The target is the putative transcriptional regulator CtsR from Eubacteriales.

Target sequence: MSVLSDHIEDFIKELMTEADGMAELQRNELAQKFNCAPSQINYVLTTRFSPNRGYITQSRRGGGGYIRVIRLNIDKCDYVSQVIEQNLRHGINMRQATELIEGLVQTGLIGNGMKNVLLAAISDRALIAAPEQRNELRSSILREILASVLLREDE

Starting binder sequence: MSEAIEEALKAFKEIADEGFSEEELKLLSDDAGFVLAVVALNFLKRGISKEPVKAMVKIFKEQLKEQ

Here is the predicted structure of the unmutated complex.
């Protein structure tokens, strides 16, 4: 079920990349393509393409299961501020940080090179001698990097 | 490499008594230098000992060798 959800998510994201941030979907066509119930498609849309993840979904009147998924055009400064407020005001563990960094790559805020460097720098292995401060250090480092990314864009 | 990053990396070497050679510094990407600078400043602010700094240096050197 989760593997299927990942495949559906990847396909929808691929469609959005080709269509400049918008995909129009027929629920029944996707269900047929992935050999699943339309309810599984609805599950993916509600859990993986929510407003908290930067998406809007719209149903069309009389559309026979037609759904439009739109990636929000979020100002970079507003996005970074939101990430800091929701995720980085307290310590985070390695799993949480990895998910956050992967999302930053997906939105285009950082590249894969920066991702690899950050994952190395905040790893449990890198922070092994500071076990009680590890989560707060991880959070502090990420806050500083995100703030600096904003400054580099202004230059 | 910016002046601020160079100053942070110099402090990194002073804290750990180990650092990157000139050849290793040339192999570090700008991103790696920047992140290491941020780490060094965070460690200094918190009074963290040199062992975490040594661990960080070791990890980045391993990544350079794997390139």
């Amino acid at each position: 079920m989760s593997v299927l959800s990942d495949h559906i998510e990847d396909f929808i994201k691929e469609l959005m990349t080709e269509a400049d941030g918008m995909a129009e979907l027929q629920r029944n066509e996707l269900a047929q393509k992935f050999n699943c119930a339309p309810s599984q498609i609805n599950y993916v849309l509600t859990t993986r393409f929510s407003p908290n993840r930067g998406y809007i979904t719209q149903s069309r009147r009389g559309g026979g299961g037609y759904i439009r998924v739109i990636r929000l055009n979020i100002d970079k400064c507003d996005y970074v501020s939101q990430v800091i407020e929701q995720n980085l005001r307290h310590g985070i563990n390695m799993r949480q940080a990895t998910e956050l960094i992967e999302g930053l790559v997906q939105t285009g805020l950082i590249g894969n090179g920066m991702k690899n460097v950050l994952l190395a720098a905040i790893s449990d292995r890198a922070l092994i001698a500071a076990p009680e401060q590890r989560n707060e250090l991880r959070s502090s480092i990420l806050r500083e990097i995100l703030a600096s990314v904003l400054l580099r864009e202004d230059e | 490499m910016s002046e601020a990053i160079e100053e942070a990396l110099k402090a990194f070497k002073e804290i750990a008594d180990e650092g990157f050679s000139e050849e290793e510094l040339k192999l570090l990407s700008d991103d790696a230098g920047f992140v290491l600078a941020v780490v060094a400043l965070n460690f200094l602010k918190r009074g963290i000992s040199k062992e975490p700094v040594k661990a960080m240096v070791k990890i980045f050197k391993e990544q350079l060798k794997e390139q």

All structures and binding effects described here are computational predictions, not experimental measurements.

The first variant modeled is V35L+F43I+E62V, and it appears to impair binding severely. In the starting binder, V35 sits against the target's M114, V117 and L118, F43 rests on L127 and L137, and E62 forms a salt bridge with R125. The mutations reshape two hydrophobic contacts and remove that negative charge. The variant cannot be placed reliably on the target, so the starting binder remains the working design.

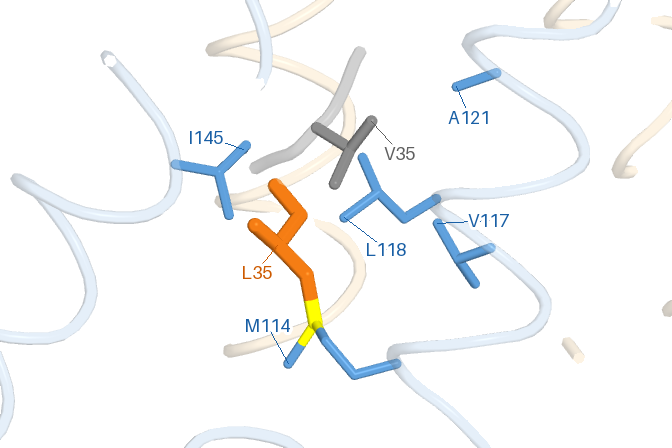
V35L near target M114, V117 and L118, with the old side chain gray, the new one orange and target residues blue. Throughout, dashed lines are the polar contacts of just the one model drawn; the text goes by what most predictions agree on, which may be fewer bonds.

In terms of binding, I48L+E51K presumably makes the binder far inferior to the working design. The binder's loop residue I48 lies against target Q133 and L137, while E51, in helix 4, only grazes A129. Leucine keeps the hydrophobicity but moves the branch point, and lysine reverses a charge. No dependable complex emerges to show which matters.

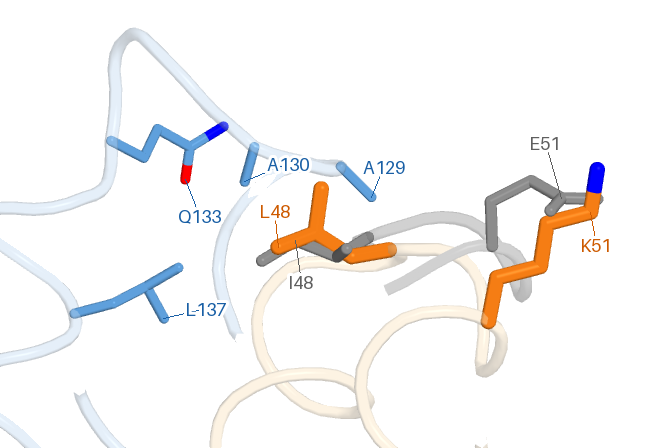
I48L and E51K with target A129, A130, Q133 and L137.

The binder with V35F+E51Q+A55G should bind much less avidly than the working design. Phenylalanine may be too bulky for the spot V35 fills on target M114, V117 and L118. E51 and A55 make only glancing contacts, but glycine could weaken helix 4. With the binding mode uncertain, both explanations are tentative.

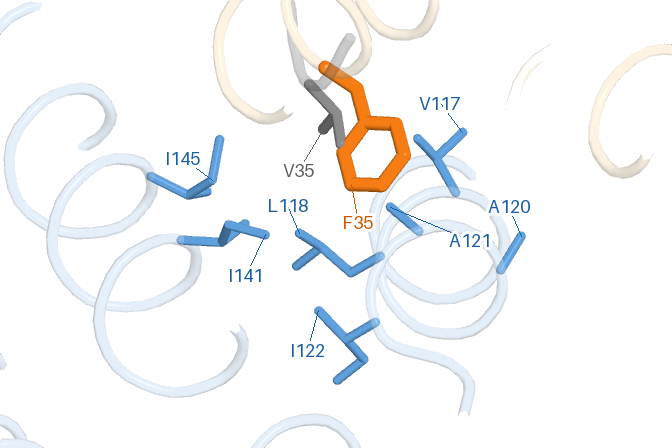
V35F, overlaid on the earlier design's pose, among target residues including V117, L118 and I145.

Introducing L64V is predicted to lower binding. The binder's L64 has no lasting contact with the target, so contacts do not explain why the variant loses a well-defined placement. Valine favors helices less than leucine does, which might unsettle the end of helix 4.

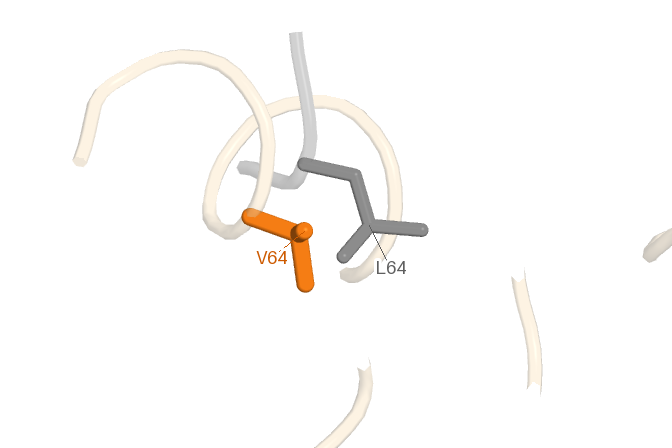
L64V, with no target residue close enough to be drawn.

Modeled next is R46Y+F60L, which appears to weaken binding. The binder's R46 leans on target L137 but lies near the similarly charged R143, and F60 covers V117 and A121. Tyrosine removes the possible repulsion, while leucine offers less surface than the ring it replaces. The resulting complex is too uncertain to separate these effects.

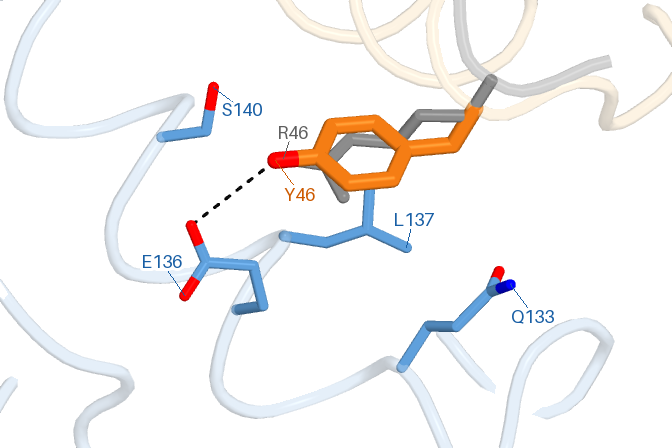
R46Y beside target Q133, E136, L137 and S140.

F43M+R46K+E62D presumably leaves the binder far inferior to the working design. Methionine trades the rigid ring on target L127 and L137 for a flexible chain, lysine keeps a positive charge near R143, and aspartate has less reach toward R125. Each mutation is chemically conservative, yet together they yield no trustworthy binding mode.

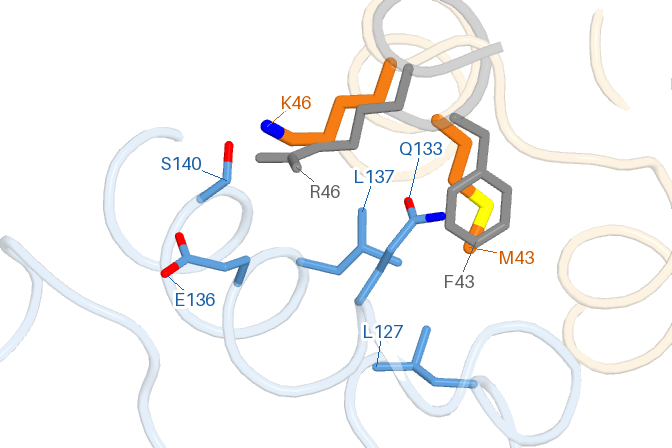
R46K and F43M with target residues including L127, Q133 and L137.

With D31P+A32L+E51R, the binder should hold the target much less avidly. D31, in helix 3, touches target M114 and pairs with R152, and proline cannot form that salt bridge. Leucine adds bulk where A32 meets V117, and arginine reverses the charge near A129. Any of these could contribute, as the variant's position is unresolved.

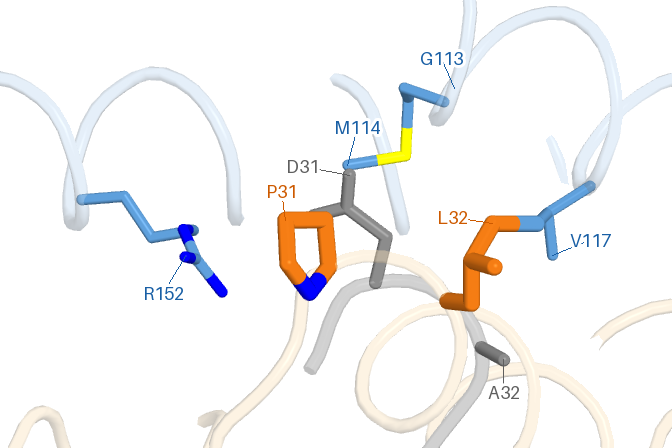
D31P and A32L with target G113, M114, V117 and R152.

Introducing F43H is expected to raise binding. Where phenylalanine meets target L127 and L137, the smaller, more polar histidine ring meets L137 and I141. Elsewhere, the binder's E51 and A55 settle against A129 and A126, while A32, R46 and M56 lose their hold on V117, L137 and A121. The gain may come from this slight reseating, though the contacts give no clear cause. F43H enters the working design.

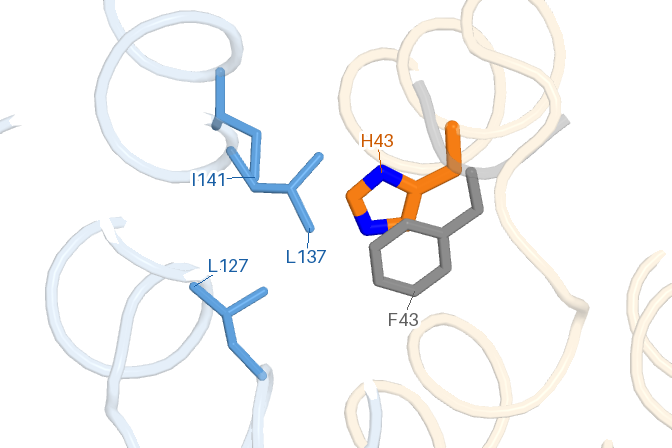
F43H with target L127, L137 and I141.

When A32D is modeled, it appears to impair binding greatly. The binder's A32 now only brushes target V117, and the aspartate variant finds no convincing placement. A carboxylate beside a hydrophobic side chain may be costly to strip of water, and it adds a negative charge next to the binder's D31. Even a marginal contact can restrict what a position accepts.

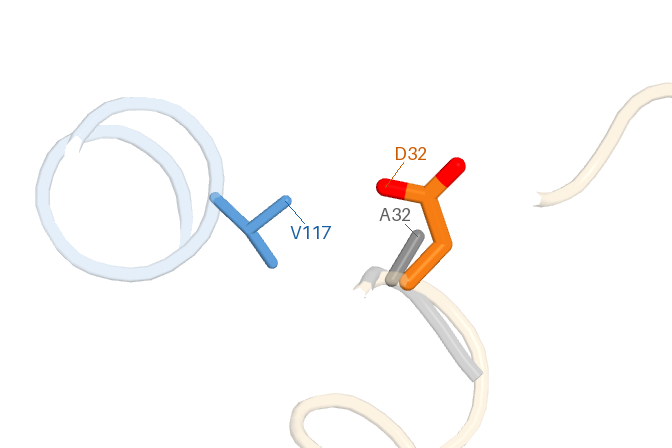
A32D beside target V117.

For binding, A55L+F60H presumably makes the binder much inferior to the working design. A55 rests on target A126, and F60 covers V117, A120 and A121. Histidine brings polar atoms onto that nonpolar patch, while leucine needs more room than alanine. The model gives no firm arrangement, and neither mutation can be blamed alone.

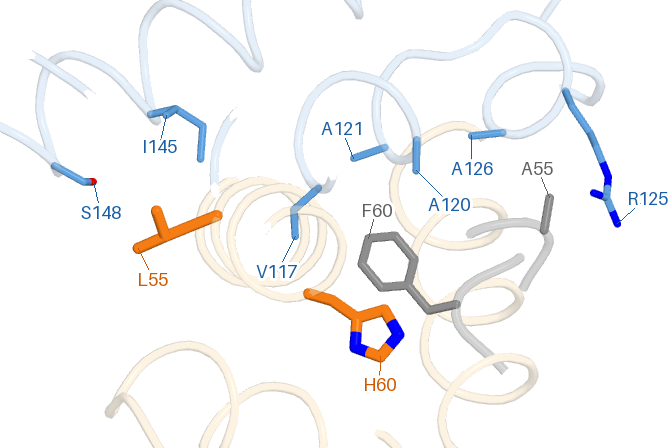
F60H and A55L, overlaid on the earlier design's pose, with target residues including V117, A120, A121 and A126.

The binder with F34Y+V39L+E62K should bind far less avidly than the working design. F34 lies against target M114, S148 and R152, and V39 against I141, and both side chains grow. Lysine also puts a positive charge where E62 pairs with target R125. Crowding and repulsion are plausible, although the complex is too poorly defined to confirm either.

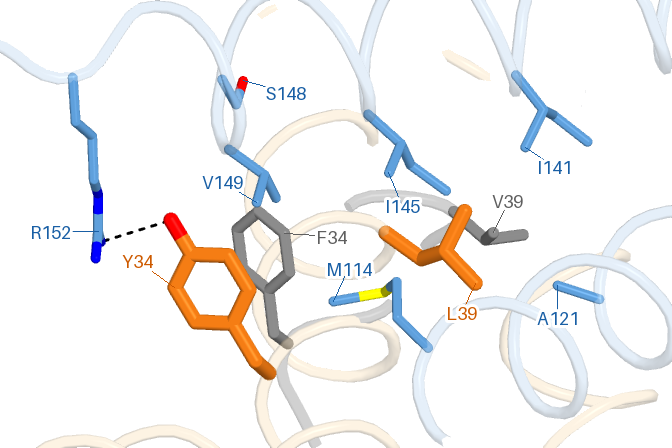
F34Y and V39L with target residues including M114, I141, S148 and R152.

Introducing F34W+V39M+I59Y is predicted to lower binding sharply. All three side chains grow: at 34 against target M114, S148 and R152, at 39 against I141, and at 59 against R125 and A126. The variant has no reliable fit, perhaps because closely packed helices leave little room for extra bulk.

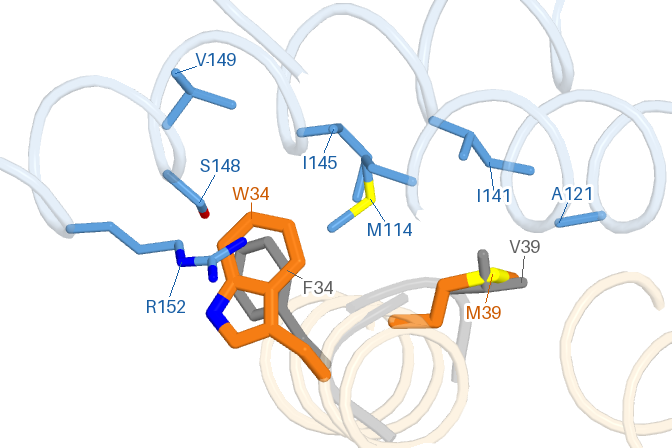
F34W and V39M with target residues including M114, I141, I145 and S148.

The modeled combination A32P+F34Y+N42S appears to damage binding badly. Proline, near target V117, may distort helix 3, and tyrosine adds a hydroxyl to the ring that meets M114, S148 and R152. Serine may be too short to keep N42's hydrogen bond to target S140. These remain guesses, since the variant's placement is doubtful.

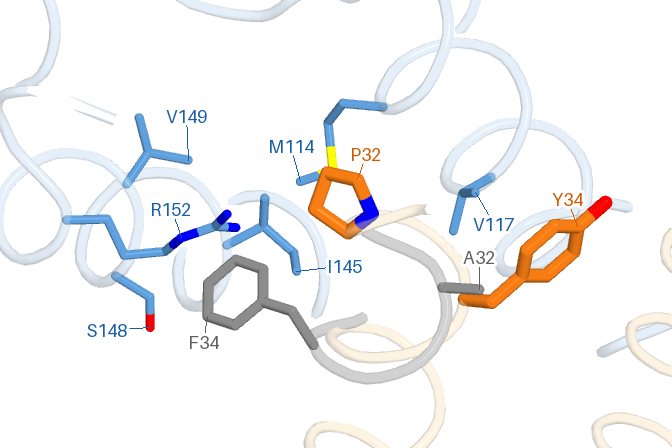
F34Y and A32P, overlaid on the earlier design's pose, with target residues including M114, V117, S148 and R152.

In terms of binding, E6R+I59V presumably leaves the binder on par with the working design. Position 6, in helix 1, makes no sustained target contact with either charge. Valine keeps I59's contacts with target R125 and A126, suggesting that the extra carbon is dispensable here. The binder's A32 regains V117 while E51 loses A129. Neither mutation is kept.

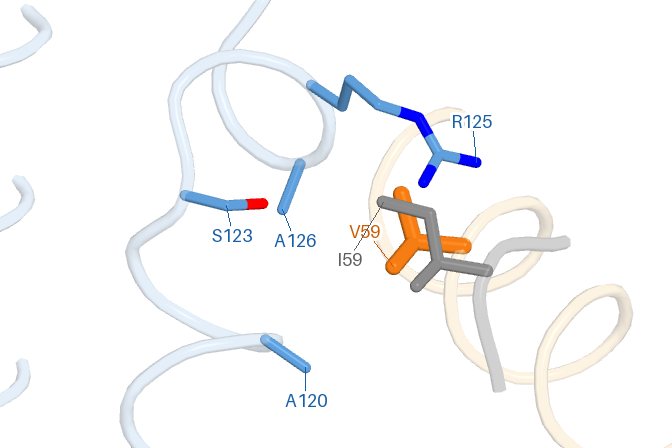
I59V with target A120, S123, R125 and A126.

The binder with H43E should bind less avidly than the working design. Histidine lies against target L137 and I141, whereas glutamate hardly reaches L137. The binder's A32 and M56 recover contacts with V117 and A121, but F60 slips off A121. This hydrophobic patch seems to suit a ring better than a negative charge, and H43 stays.

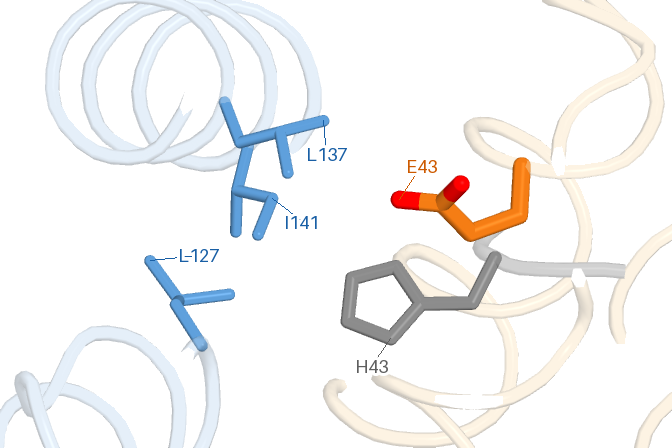
H43E with target L127, L137 and I141.

Introducing A55Q+Q63L is expected to raise binding. Glutamine at 55 keeps the contact with target A126, extends to I128 and hydrogen-bonds to the backbone of R125. Leucine at 63 lies against V117 and A120, where glutamine only skimmed A120. The binder's D31, A32 and N42 also gain packing, while V35 loses M114 and E51 loses A129. Both new side chains look well matched to their surroundings, and they join the working design with the credit shared.

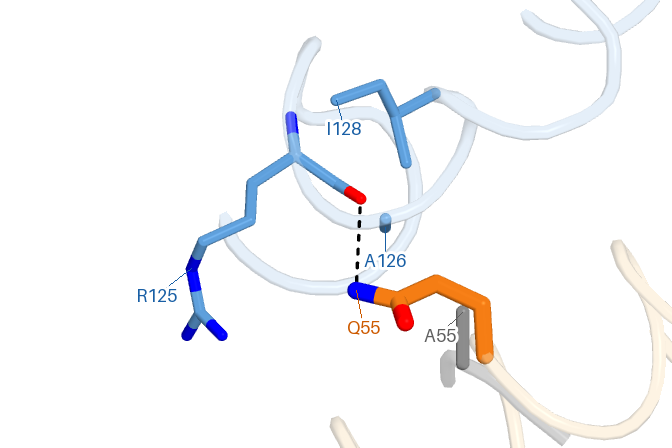
A55Q with target R125, A126 and I128.

As modeled, F34L+H43F+R46I appears to enhance binding. Leucine at 34 gives up target M114, V149 and R152, keeps S148 and adds I145. H43 has by now drifted to the edge of L137 and I141, and the restored phenylalanine sits on L127 and L137. Isoleucine at 46 removes the positive charge near R143 and packs against Q133 and L137.

The binder's N42 also gains a hydrogen bond to target E144, although I48 leaves L137 and I59 leaves R125. All three mutations are carried forward. Because they arrive together, they do not show that phenylalanine itself now beats histidine.

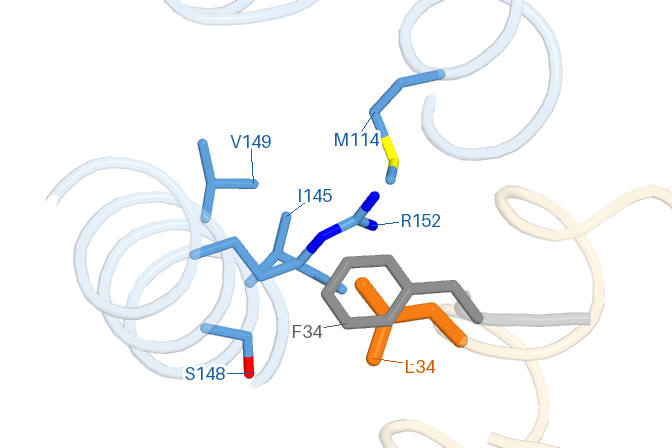
F34L with target M114, I145, S148, V149 and R152.

Q55L+M56F presumably makes the binder inferior to the working design in binding the target. Leucine keeps target I128 but loses A126 and the hydrogen bond to the R125 backbone. Phenylalanine retains M56's contacts with A121 and A126 and adds L127. The binder's E66 gains a salt bridge with R125, but P52, I59 and L63 lose A130, A120 and V117. The missing hydrogen bond or a shift forced by the larger ring could be responsible, and both mutations are dropped.

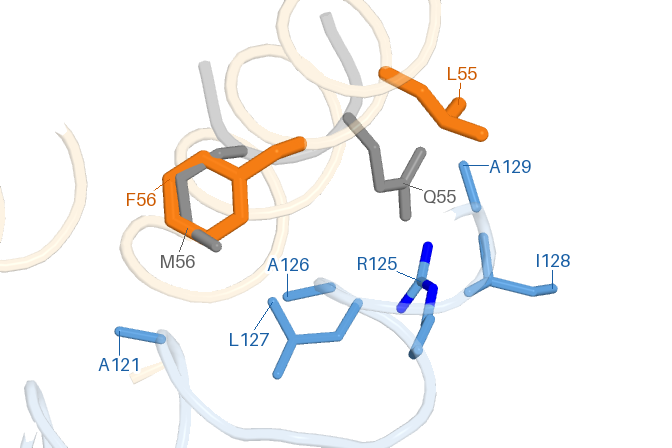
M56F and Q55L with target residues including A121, R125, A126, L127 and I128.

The best design overall is therefore the starting binder with F34L+R46I+A55Q+Q63L, position 43 having returned to phenylalanine. It is predicted to bind far better than the start, with a confidently modeled interface.

Final binder sequence: MSEAIEEALKAFKEIADEGFSEEELKLLSDDAGLVLAVVALNFLKIGISKEPVKQMVKIFKELLKEQ

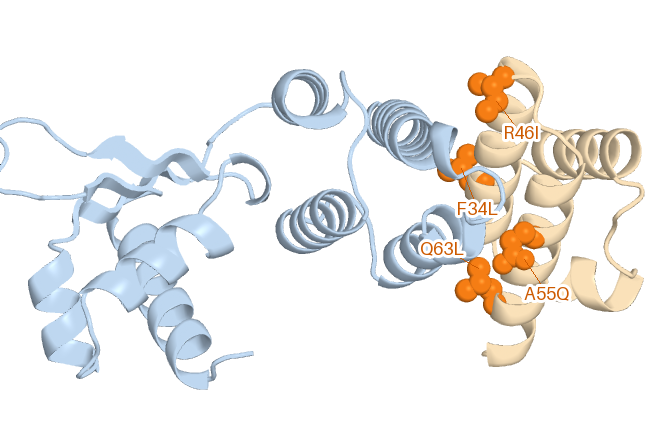
The whole final complex, with the target pale blue, the binder pale orange and side chains that differ from the start as orange spheres.

The predictions favor two binder helices laid over the target's largely hydrophobic surface. On helix 3, modestly sized nonpolar side chains suit it: A32, L34, V35, V38 and V39 cover target M114, V117, L118, I141 and I145. Farther along, the preference is for an uncharged ring at 43, against L137, and the best design places isoleucine at 46, near the positive R143. On helix 4, P52, M56, I59, F60 and L63 supply nonpolar contacts from target V117 to A130, with valine tolerated at 59.

The favored polar groups have specific partners. The binder's D31 and Q55 hydrogen-bond to the backbone of target M114 and R125, N42 bonds to S140 and E144, and K45 and E62 form salt bridges with E144 and R125.

The clearest things to avoid, according to the predictions, are negative charges at 32 and 43 and valine at 64. Extra bulk at 34, 35 or 39, proline at 31 or 32, and replacement of F60 or E62 also accompany weaker predicted binding, but only in combinations, so those cautions are less certain.